The target was a DUF2442 domain-containing protein from Gammaproteobacteria.

Target sequence: MTSLNSTNFNMSIDVKFAQAFELEIWVKTNAGHRIIQLNSRDEHTAACTDDAPYIECGLDAALHDEEWHTLSGNLAAFVSAISGLTLQKVQSIIVRGNGRVDNITLSP

Starting antibody Fv, with each chain numbered sequentially: VH: QVQLTESGPGLVAPSQSLSITCTVSGFSLTKYSTHWVRQPPGKGLEWLVVIRSRGRKNYNSALKSRLSISKDNSKSQVFLKMNSLQTDDTAMYYCARGFTLDYWGQGTTLTVSS VL: DIELTQSPATLSVTPGDSVSLSCRASQSVYYLFHWYQQKSHESPRLLIKYISELESGIPSRFSGSGSGTDFTLSINSVETEDFGMYFCQQGGEHTLTFGGGTKLEIK

Predicted structure:
Amino acid sequence: MTSLNSTNFNMSIDVKFAQAFELEIWVKTNAGHRIIQLNSRDEHTAACTDDAPYIECGLDAALHDEEWHTLSGNLAAFVSAISGLTLQKVQSIIVRGNGRVDNITLSP
Amino acid sequence: QVQLTESGPGLVAPSQSLSITCTVSGFSLTKYSTHWVRQPPGKGLEWLVVIRSRGRKNYNSALKSRLSISKDNSKSQVFLKMNSLQTDDTAMYYCARGFTLDYWGQGTTLTVSS
Amino acid sequence: DIELTQSPATLSVTPGDSVSLSCRASQSVYYLFHWYQQKSHESPRLLIKYISELESGIPSRFSGSGSGTDFTLSINSVETEDFGMYFCQQGGEHTLTFGGGTKLEIK
């Protein structure tokens, strides 16, 4: 994937999937690289685990119901809340699965 | 101090199953993945399988049908099973921590011989 | 699967020489690329993580570089304790692959 190297940390993405999918967000933090993995097949969506380089979290399985859904949030706040780290740069966004994506944005 | 220690049977006959245990200390299995890697005598490293901190598993595709992995977080133990052993499964078997493999056990030797 | 090809298979040098070990991937690899050293009768040891980040406790004469499909481990002024095997490793598809190794030996 092409490097984004963005300091805009508000992410939004529209997804439509019939089966489990995974969103990967590659970032640089003050403690090195992290790959945020949001996976819709994880039965428990509340907790995230920082298993460097991966920050692994569950998404609601209802998100792969073949309807459009918007996933959005501030990545800096997310990283800080989960691991206490400071986000420095968003490097890449990757979607894994068989489905559709639209309106991928990083904004101030 | 991070430590990983493998224990296994040493010698097994062909067609039997291998069971080996990785016991860890100095870190939590709920915070780090554990990987199994093997090395035949005089040869290179072959990655086998991972169990991730939340329990997700990924396998070497060539060996997937013969491998299983599990763990007991409260006992700090990771378990590897390999079925249908053949003589070319003879190797040193290591467990290692995290996706950078930053800590390794000393390894346990498996010999598959009749 | 991503294949890693290390070259040369064996590198014979005199202490004090500077050397480079090559690892080539069959397709592009991002940051999940690491180097390991294995001395005789020992477990592998992480040297360099994420292409170029020196692991704590590793001498500064070791360095890593590269991108895409071409990666290099450099040792500036080889010391006698550096002889042994060197392996590259990638993890970009949630599985891990090692290169075949380069043996660094005394000339």

All structures and binding effects described here were predicted by computation, not measured.

When the binder took on VH Arg52Tyr/Phe99Val, its predicted engagement with the target was severely impaired. In the starting design, which remained the parent, VH Arg52 made a salt bridge to target Glu56 and a hydrogen bond to Gln37, while VH Phe99 rested against target Pro53 and Tyr54. The variant gave up both that charge and that ring, and it could not be placed reliably on the target. Either mutation might have been responsible.

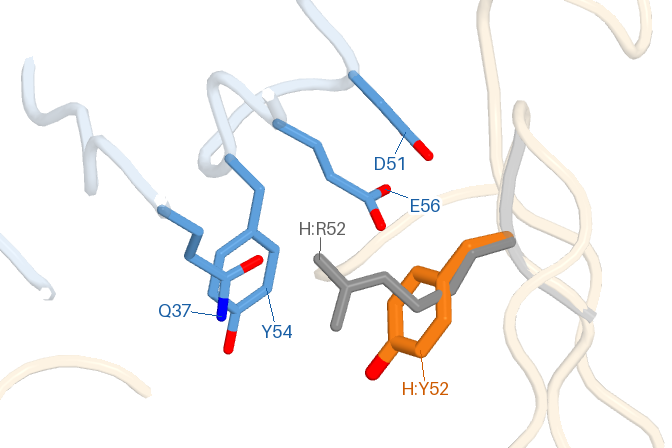
VH Arg52Tyr is overlaid on the parent's pose, with the old side chain in gray, the new one in orange, and target Gln37, Asp51, Tyr54 and Glu56 in blue. The close-ups each come from a single predicted structure, whose polar contacts are dashed; a bond that most other predictions lack is treated as absent in the text.

The predicted binding outcome for VH Tyr32Arg/Arg56Gly, compared with the parent, was a wash. VH Arg32 only grazed target Asp51, as the tyrosine had, and glycine at VH 56 gave up a salt bridge to target Glu22. Hydrogen bonds from VH Arg52 and Ser53 also disappeared, perhaps offset by new packing of VL Leu32 against target Pro53 and VL His94 against target Tyr54. The parent was kept.

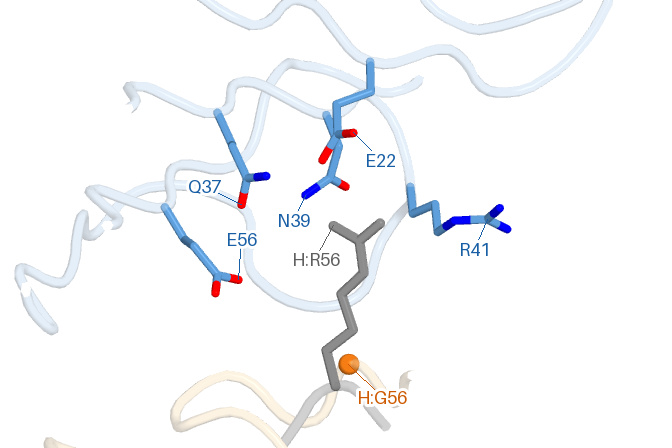
VH Arg56Gly is shown with target Glu22, Gln37, Asn39, Arg41 and Glu56.

Carrying VH Ser33Asp/Arg56Trp, the binder was predicted to bind far less readily, and no dependable pose emerged. The backbone of VH Ser33, in CDR-H1, had hydrogen-bonded to target Asp51, so an aspartate there plausibly brought like charges together. The tryptophan also removed the charge that had paired with target Glu22. Both mutations were dropped.

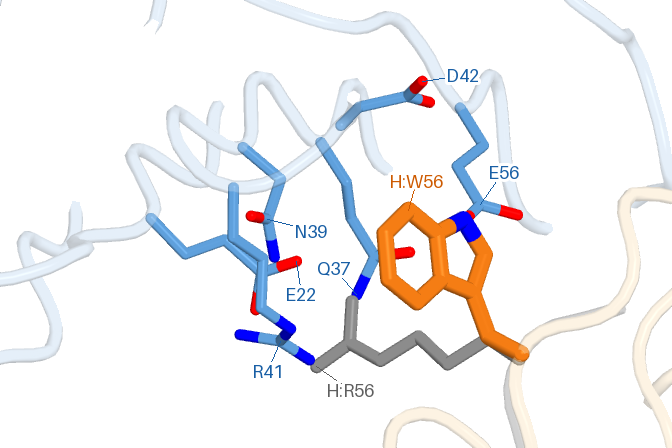
VH Arg56Trp is overlaid on the parent's pose near target Glu22, Asn39 and Arg41.

When the binder took on VH Lys31Arg/Ser33Asp and VL Glu93Pro, its modelled engagement fell sharply, and the variant was discarded. VH Lys31 had only brushed target Asp50 and Asp51, but VL Glu93 in CDR-L3 had formed a salt bridge with target Arg96. Proline cannot supply that charge and restricts the backbone, while VH Asp33 again risked repelling target Asp51. With no trustworthy structure, these remained possible explanations.

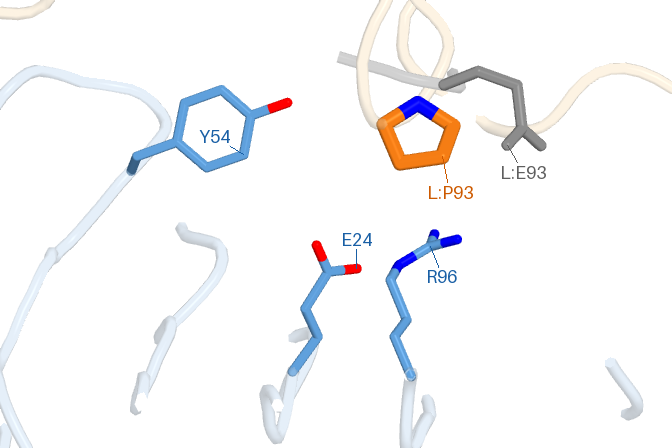
VL Glu93Pro is overlaid on the parent's pose beside target Glu24, Tyr54 and Arg96.

Against the parent, the computed outcome for VH Tyr32Gln/Phe99Leu with VL Tyr31Lys was a heavy loss. VL Tyr31 in CDR-L1 had lain against target Trp26, His33 and Gln91, hydrogen-bonding to the last. This variant removed its ring along with those at VH 32 and 99, probably weakening separate patches of the interface together. Its placement was uncertain, and it went no further.

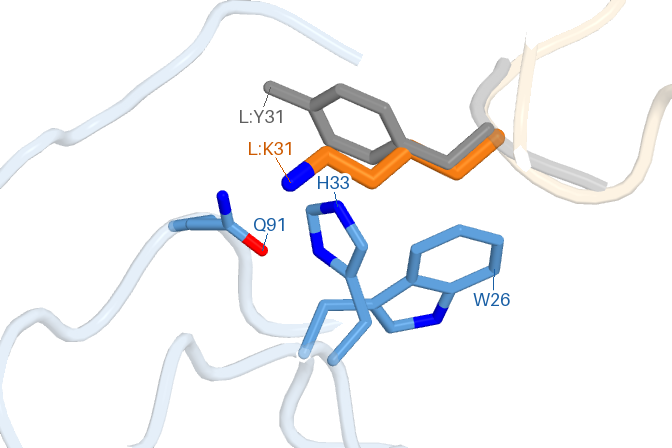
VL Tyr31Lys is overlaid on the parent's pose with target Trp26, His33 and Gln91.

With VH Arg56Lys/Phe99Leu, the binder was expected to bind much less readily, so the parent stayed. Both swaps were chemically mild: lysine kept the charge that had faced target Glu22, and leucine kept a hydrophobic group for target Pro53 and Tyr54. Yet no convincing complex was found. Every variant lacking a ring at VH 99 had so far fared badly, though each carried other mutations too.

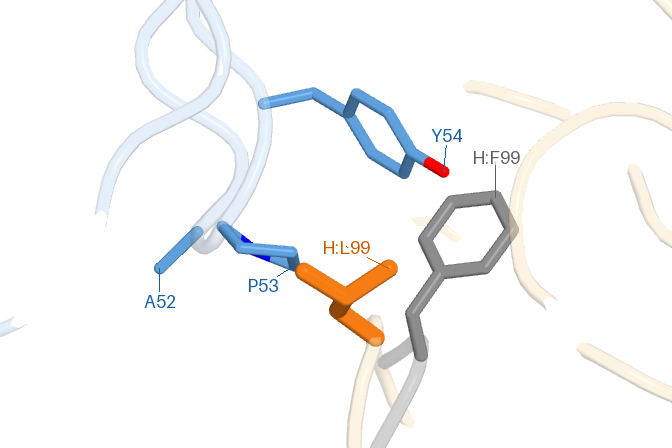
VH Phe99Leu is overlaid on the parent's pose next to target Ala52, Pro53 and Tyr54.

When the binder took on VH Tyr32Thr, its predicted engagement was preserved. Threonine hydrogen-bonded to target Asp51, which the tyrosine had scarcely reached, and VL His94 picked up contact with target Tyr54. A surface hydrogen bond competes with water, which may be why this one brought no clear benefit. The mutation was not retained.

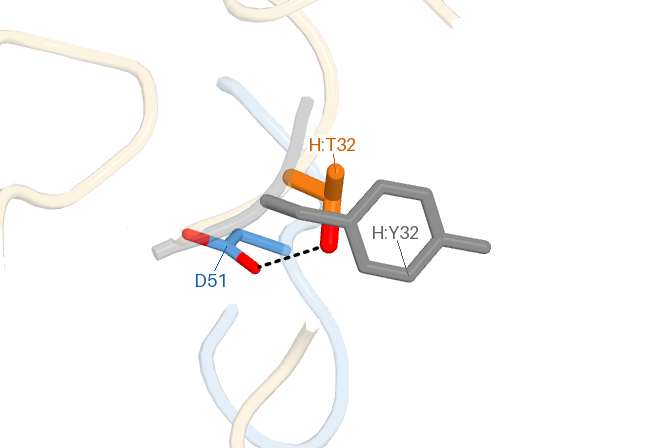
VH Tyr32Thr is shown beside target Asp51.

The predicted outcome for VH Tyr32Arg/Phe99Trp, relative to the parent, was a gain. VH Trp99 in CDR-H3 met target Pro53 and Tyr54 as phenylalanine had, but with a broader ring system, and VH Arg32 hydrogen-bonded to the backbone of target Asp50. VL His94 settled against target Tyr54, while VH Arg52 and Ser53 lost hydrogen bonds to target Gln37 and Asp51, respectively. The extra aromatic surface may have helped, although neither mutation was tested alone. This variant became the parent.

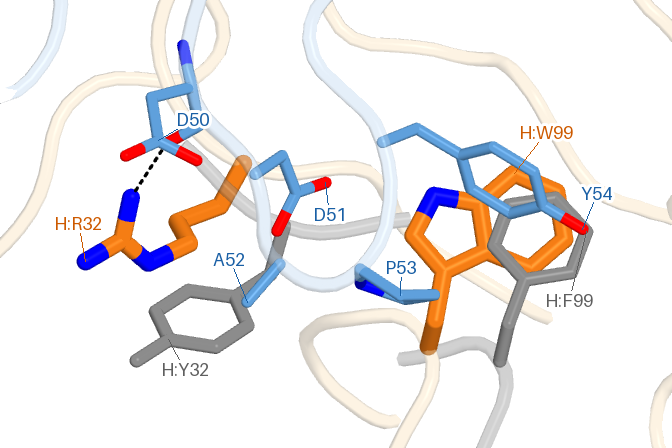
VH Tyr32Arg/Phe99Trp is shown with target Asp50, Asp51, Ala52, Pro53 and Tyr54.

Bearing VH Arg52Tyr and VL Tyr31Arg, the binder was predicted to bind less readily than its new parent. VH Tyr52 still touched target Glu56 but could not form the salt bridge. VL Arg31 lay along target Trp26, His33 and Gln91, and VL His94 gained a hydrogen bond to target Glu24. The cost could have come from the missing charge pair or from replacing a rigid ring with a flexible chain. Neither mutation was kept.

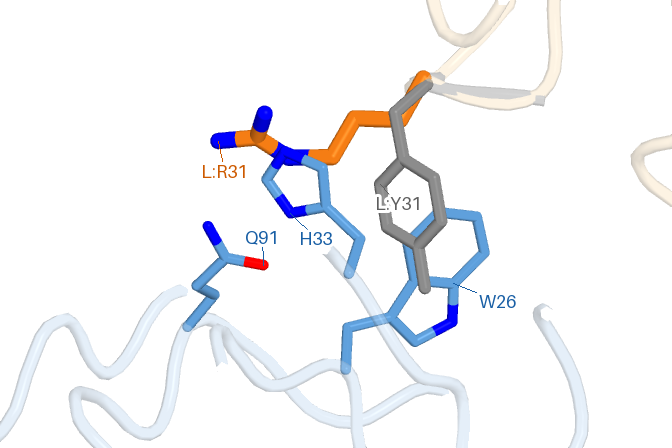
VL Tyr31Arg is shown with target Trp26, His33 and Gln91, with the parent overlaid on the variant's pose.

When the binder took on VH Trp99Leu alone, its computed engagement was badly impaired, and it no longer had a well-defined pose. This isolated the position. Leucine is hydrophobic, but its branched shape apparently could not replace a flat ring against target Pro53 and Tyr54, both of which are natural partners for an aromatic face. Tryptophan stayed.

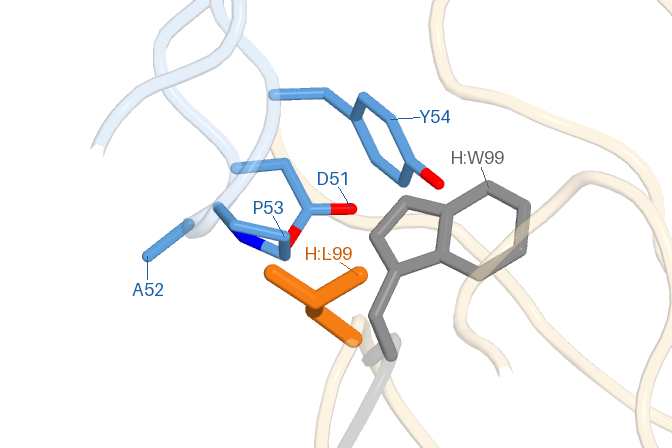
VH Trp99Leu is overlaid on the parent's pose near target Asp51, Ala52, Pro53 and Tyr54.

The modelled outcome for VH Trp99Thr, set against the parent, was also a large loss, again without a reliable pose. Threonine is smaller and more polar than leucine, and it presumably left target Pro53 and Tyr54 poorly covered. The parent kept its tryptophan.

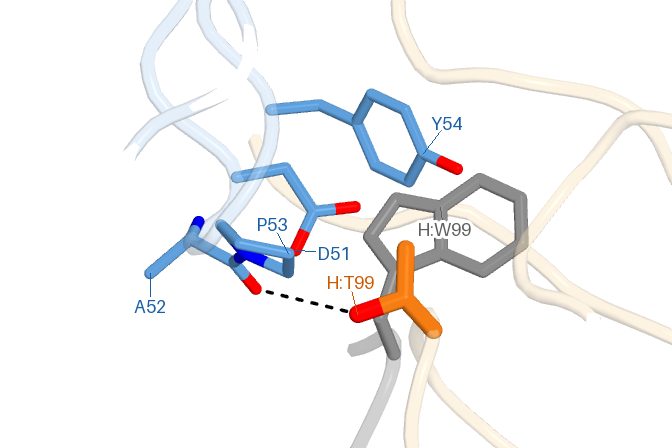
VH Trp99Thr is shown with target Asp51, Ala52, Pro53 and Tyr54.

With VH Thr30Pro and VL Tyr50Phe, the binder was expected to bind about as before. Either residue at VH 30 only skimmed target Thr49. In CDR-L2, phenylalanine leaned on target Pro53 just as tyrosine had, suggesting that the hydroxyl mattered little. VH Ser53 and Trp99 gained hydrogen bonds to target Asp51, and VL His94 gained packing against target Gln37, without evident benefit. The parent was unchanged.

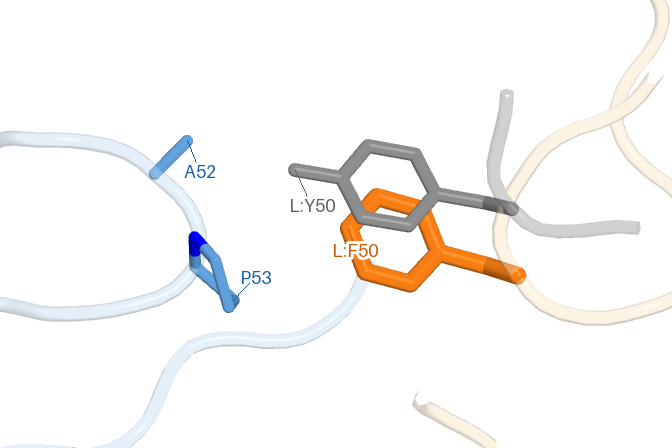
VL Tyr50Phe is shown next to target Ala52 and Pro53.

When the binder took on VH Arg54Leu and VL His94Tyr, its predicted engagement was enhanced. In CDR-H2, leucine traded arginine's hydrogen bond to the backbone of target Ala47 for packing against that residue, while keeping contact with Thr49 and Glu56. VL His94 had hydrogen-bonded to target Gln37 and touched Tyr54; the longer tyrosine lay against both and hydrogen-bonded to target Glu24. VH Arg52 also regained its bond to target Gln37, and VH Arg56 met target Asn39. A closer fit at either site could explain the gain, and both mutations entered the parent.

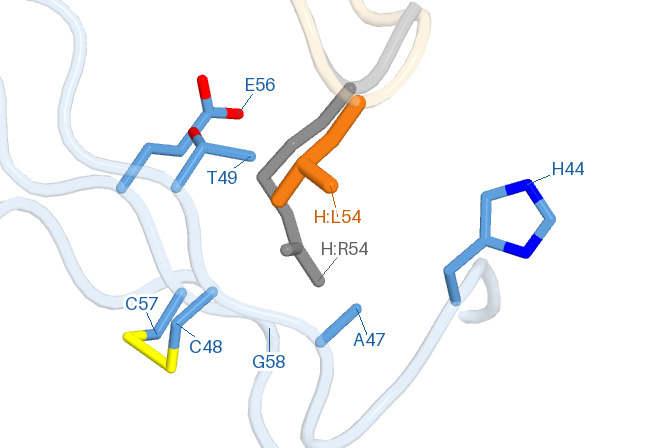
VH Arg54Leu is shown among target residues including Ala47, Thr49, Glu56 and Cys57.

Compared with that parent, the computed outcome for VH Ser33Trp with VL Tyr31Thr was a steep loss. The small VH Ser33 had hydrogen-bonded to target Asp51, and tryptophan may have been too bulky for the space. Threonine at VL 31 meanwhile removed the ring that had covered target Trp26 and His33. No credible pose was available to separate these effects, and the variant was set aside.

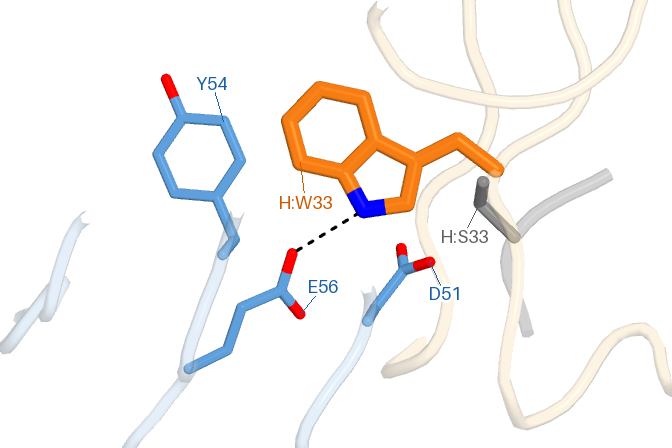
VH Ser33Trp is shown with target Asp51, Tyr54 and Glu56.

Given VL Gly92Phe, the binder was predicted to bind more readily. This CDR-L3 glycine had made no consistent contact with the target, whereas phenylalanine reached target Trp26. As the only mutation, it earned the credit, most likely by filling unused space beside an aromatic side chain. It was carried forward.

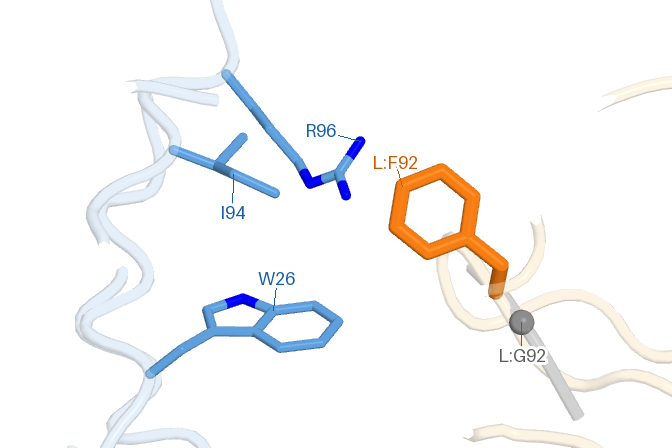
VL Gly92Phe is shown with target Trp26, Ile94 and Arg96.

When the binder took on VH Leu54Glu and VL Tyr94Leu, its modelled engagement was impaired. VH Glu54 put a negative charge close to target Glu56 and lost leucine's contacts with Ala47 and Thr49. VL Leu94 still touched target Tyr54 but gave up the hydrogen bond to Glu24 and the packing against Glu24 and Gln37. VH Ser53 and Arg56 lost contacts as well. Repulsion and reduced reach were both plausible causes, and the parent stood.

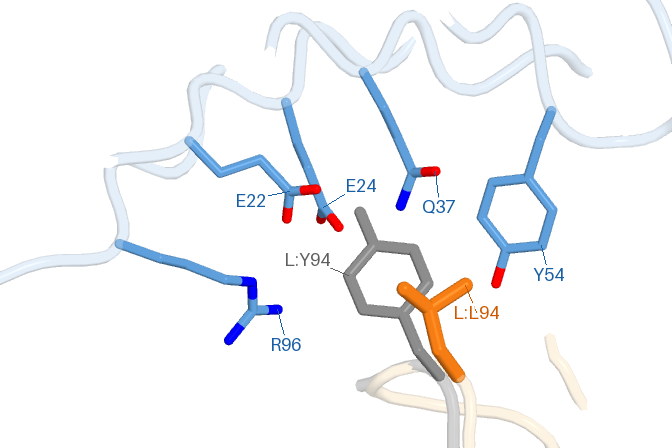
VL Tyr94Leu is shown with target Glu22, Glu24, Gln37, Tyr54 and Arg96.

The predicted outcome for VH Arg52Trp/Arg56Asn with VL Tyr31Trp, taking the parent as the reference, was a gain. VH Trp52 exchanged the salt bridge to target Glu56 for packing across Gln37, Tyr54 and Glu56. VH Asn56 gave up the salt bridge to target Glu22 but kept a hydrogen bond to Asn39 and contact with Arg41, without setting a positive charge beside that arginine. VL Trp31 still covered target Trp26 and His33 and extended to Ile35 and Pro53.

Backbone hydrogen bonds also appeared between VH Thr30 and target Thr49, VH Leu54 and target Glu56, and VL Phe92 and target Arg96, although VH Ser53, VL Glu93 and VL Tyr94 lost some packing. Broader rings and relief of repulsion may have outweighed the lost salt bridges, but no single mutation could be credited. All three joined the parent.

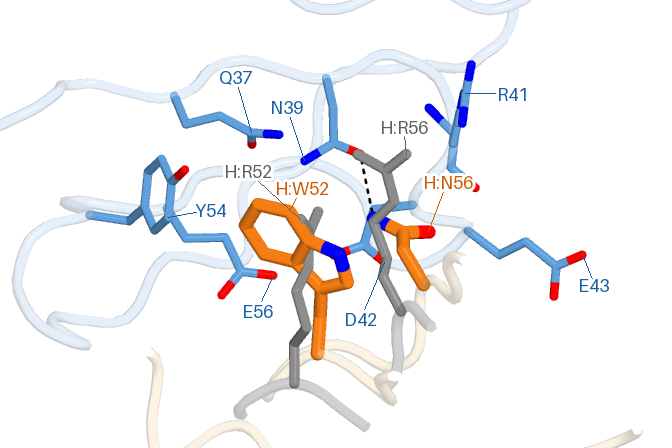
VH Arg52Trp/Arg56Asn is shown with target residues including Gln37, Asn39, Arg41, Tyr54 and Glu56.

Carrying VH Arg32Tyr/Leu54Lys, the binder was expected to bind far less readily. VH 32 made only glancing contact before and after. VH Lys54 hydrogen-bonded to the backbone of target Ala47 and still touched Thr49, but lost leucine's packing against Ala47, Glu56 and Cys57 and its backbone bond to Glu56. VH Thr30, Trp52 and Asn56 also lost contacts, while VL Trp31 and Tyr94 gained some. The pattern suggested a disturbed CDR-H2 loop, though the reversion at VH 32 could have contributed. The parent was retained.

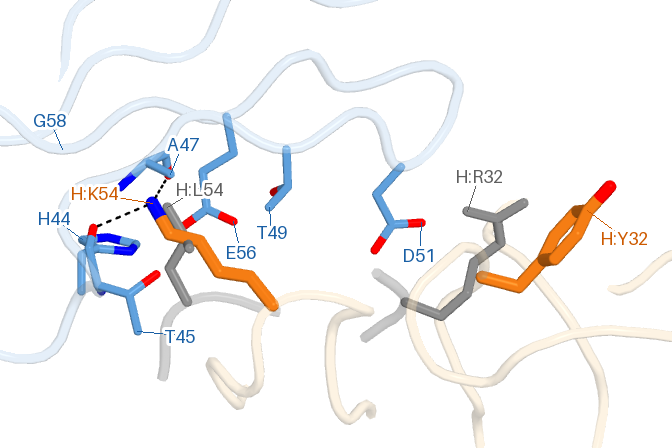
VH Arg32Tyr/Leu54Lys is shown with target residues including Ala47, Thr49, Asp51 and Glu56.

The best design overall combined VH Tyr32Arg/Arg52Trp/Arg54Leu/Arg56Asn/Phe99Trp with VL Tyr31Trp/Gly92Phe/His94Tyr. It was predicted to bind far better than the starting antibody, with a confidently modelled interface.

Final sequence: VH: QVQLTESGPGLVAPSQSLSITCTVSGFSLTKRSTHWVRQPPGKGLEWLVVIWSLGNKNYNSALKSRLSISKDNSKSQVFLKMNSLQTDDTAMYYCARGWTLDYWGQGTTLTVSS VL: DIELTQSPATLSVTPGDSVSLSCRASQSVYWLFHWYQQKSHESPRLLIKYISELESGIPSRFSGSGSGTDFTLSINSVETEDFGMYFCQQGFEYTLTFGGGTKLEIK

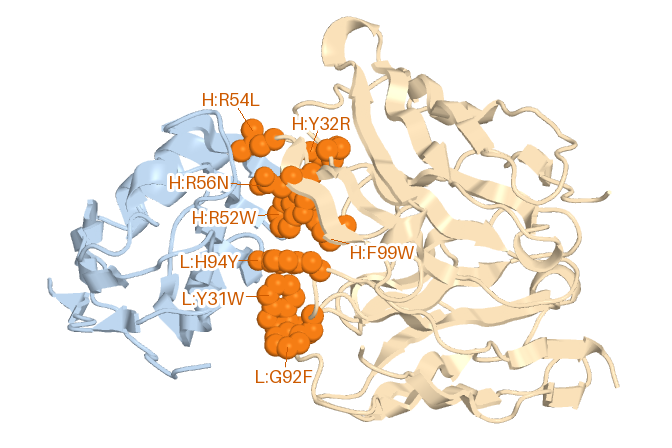
The final complex is shown with the target in pale blue, the binder in pale orange, and side chains that differ from the start as orange spheres.

Taken together, the predictions favored broad aromatic contact with this target. The firmest evidence came from single mutations: VH 99 needed a ring against target Pro53 and Tyr54, and phenylalanine at VL 92 improved on glycine beside target Trp26. Combined mutations supported tryptophan at VL 31 over target Trp26, His33 and Ile35, flanked by the unchanged VL Tyr30 and Leu32. They also supported tryptophan at VH 52 across target Gln37, Tyr54 and Glu56, and tyrosine at VL 94, where it could both pack and hydrogen-bond to target Glu24.

Around those rings, the predictions favored leucine at VH 54, a neutral polar residue at VH 56 near target Asn39 and Arg41, and a small serine at VH 33 beside target Asp51. VH 32 tolerated several side chains, and the original salt bridges from VH 52 and 56 were replaceable. The clearest thing to avoid was a non-aromatic residue at VH 99. With less certainty, because other mutations came along, the predictions also disfavored acid or bulk at VH 33, glutamate or lysine at VH 54, tyrosine at VH 52, and loss of the ring at VL 31 or VL 94.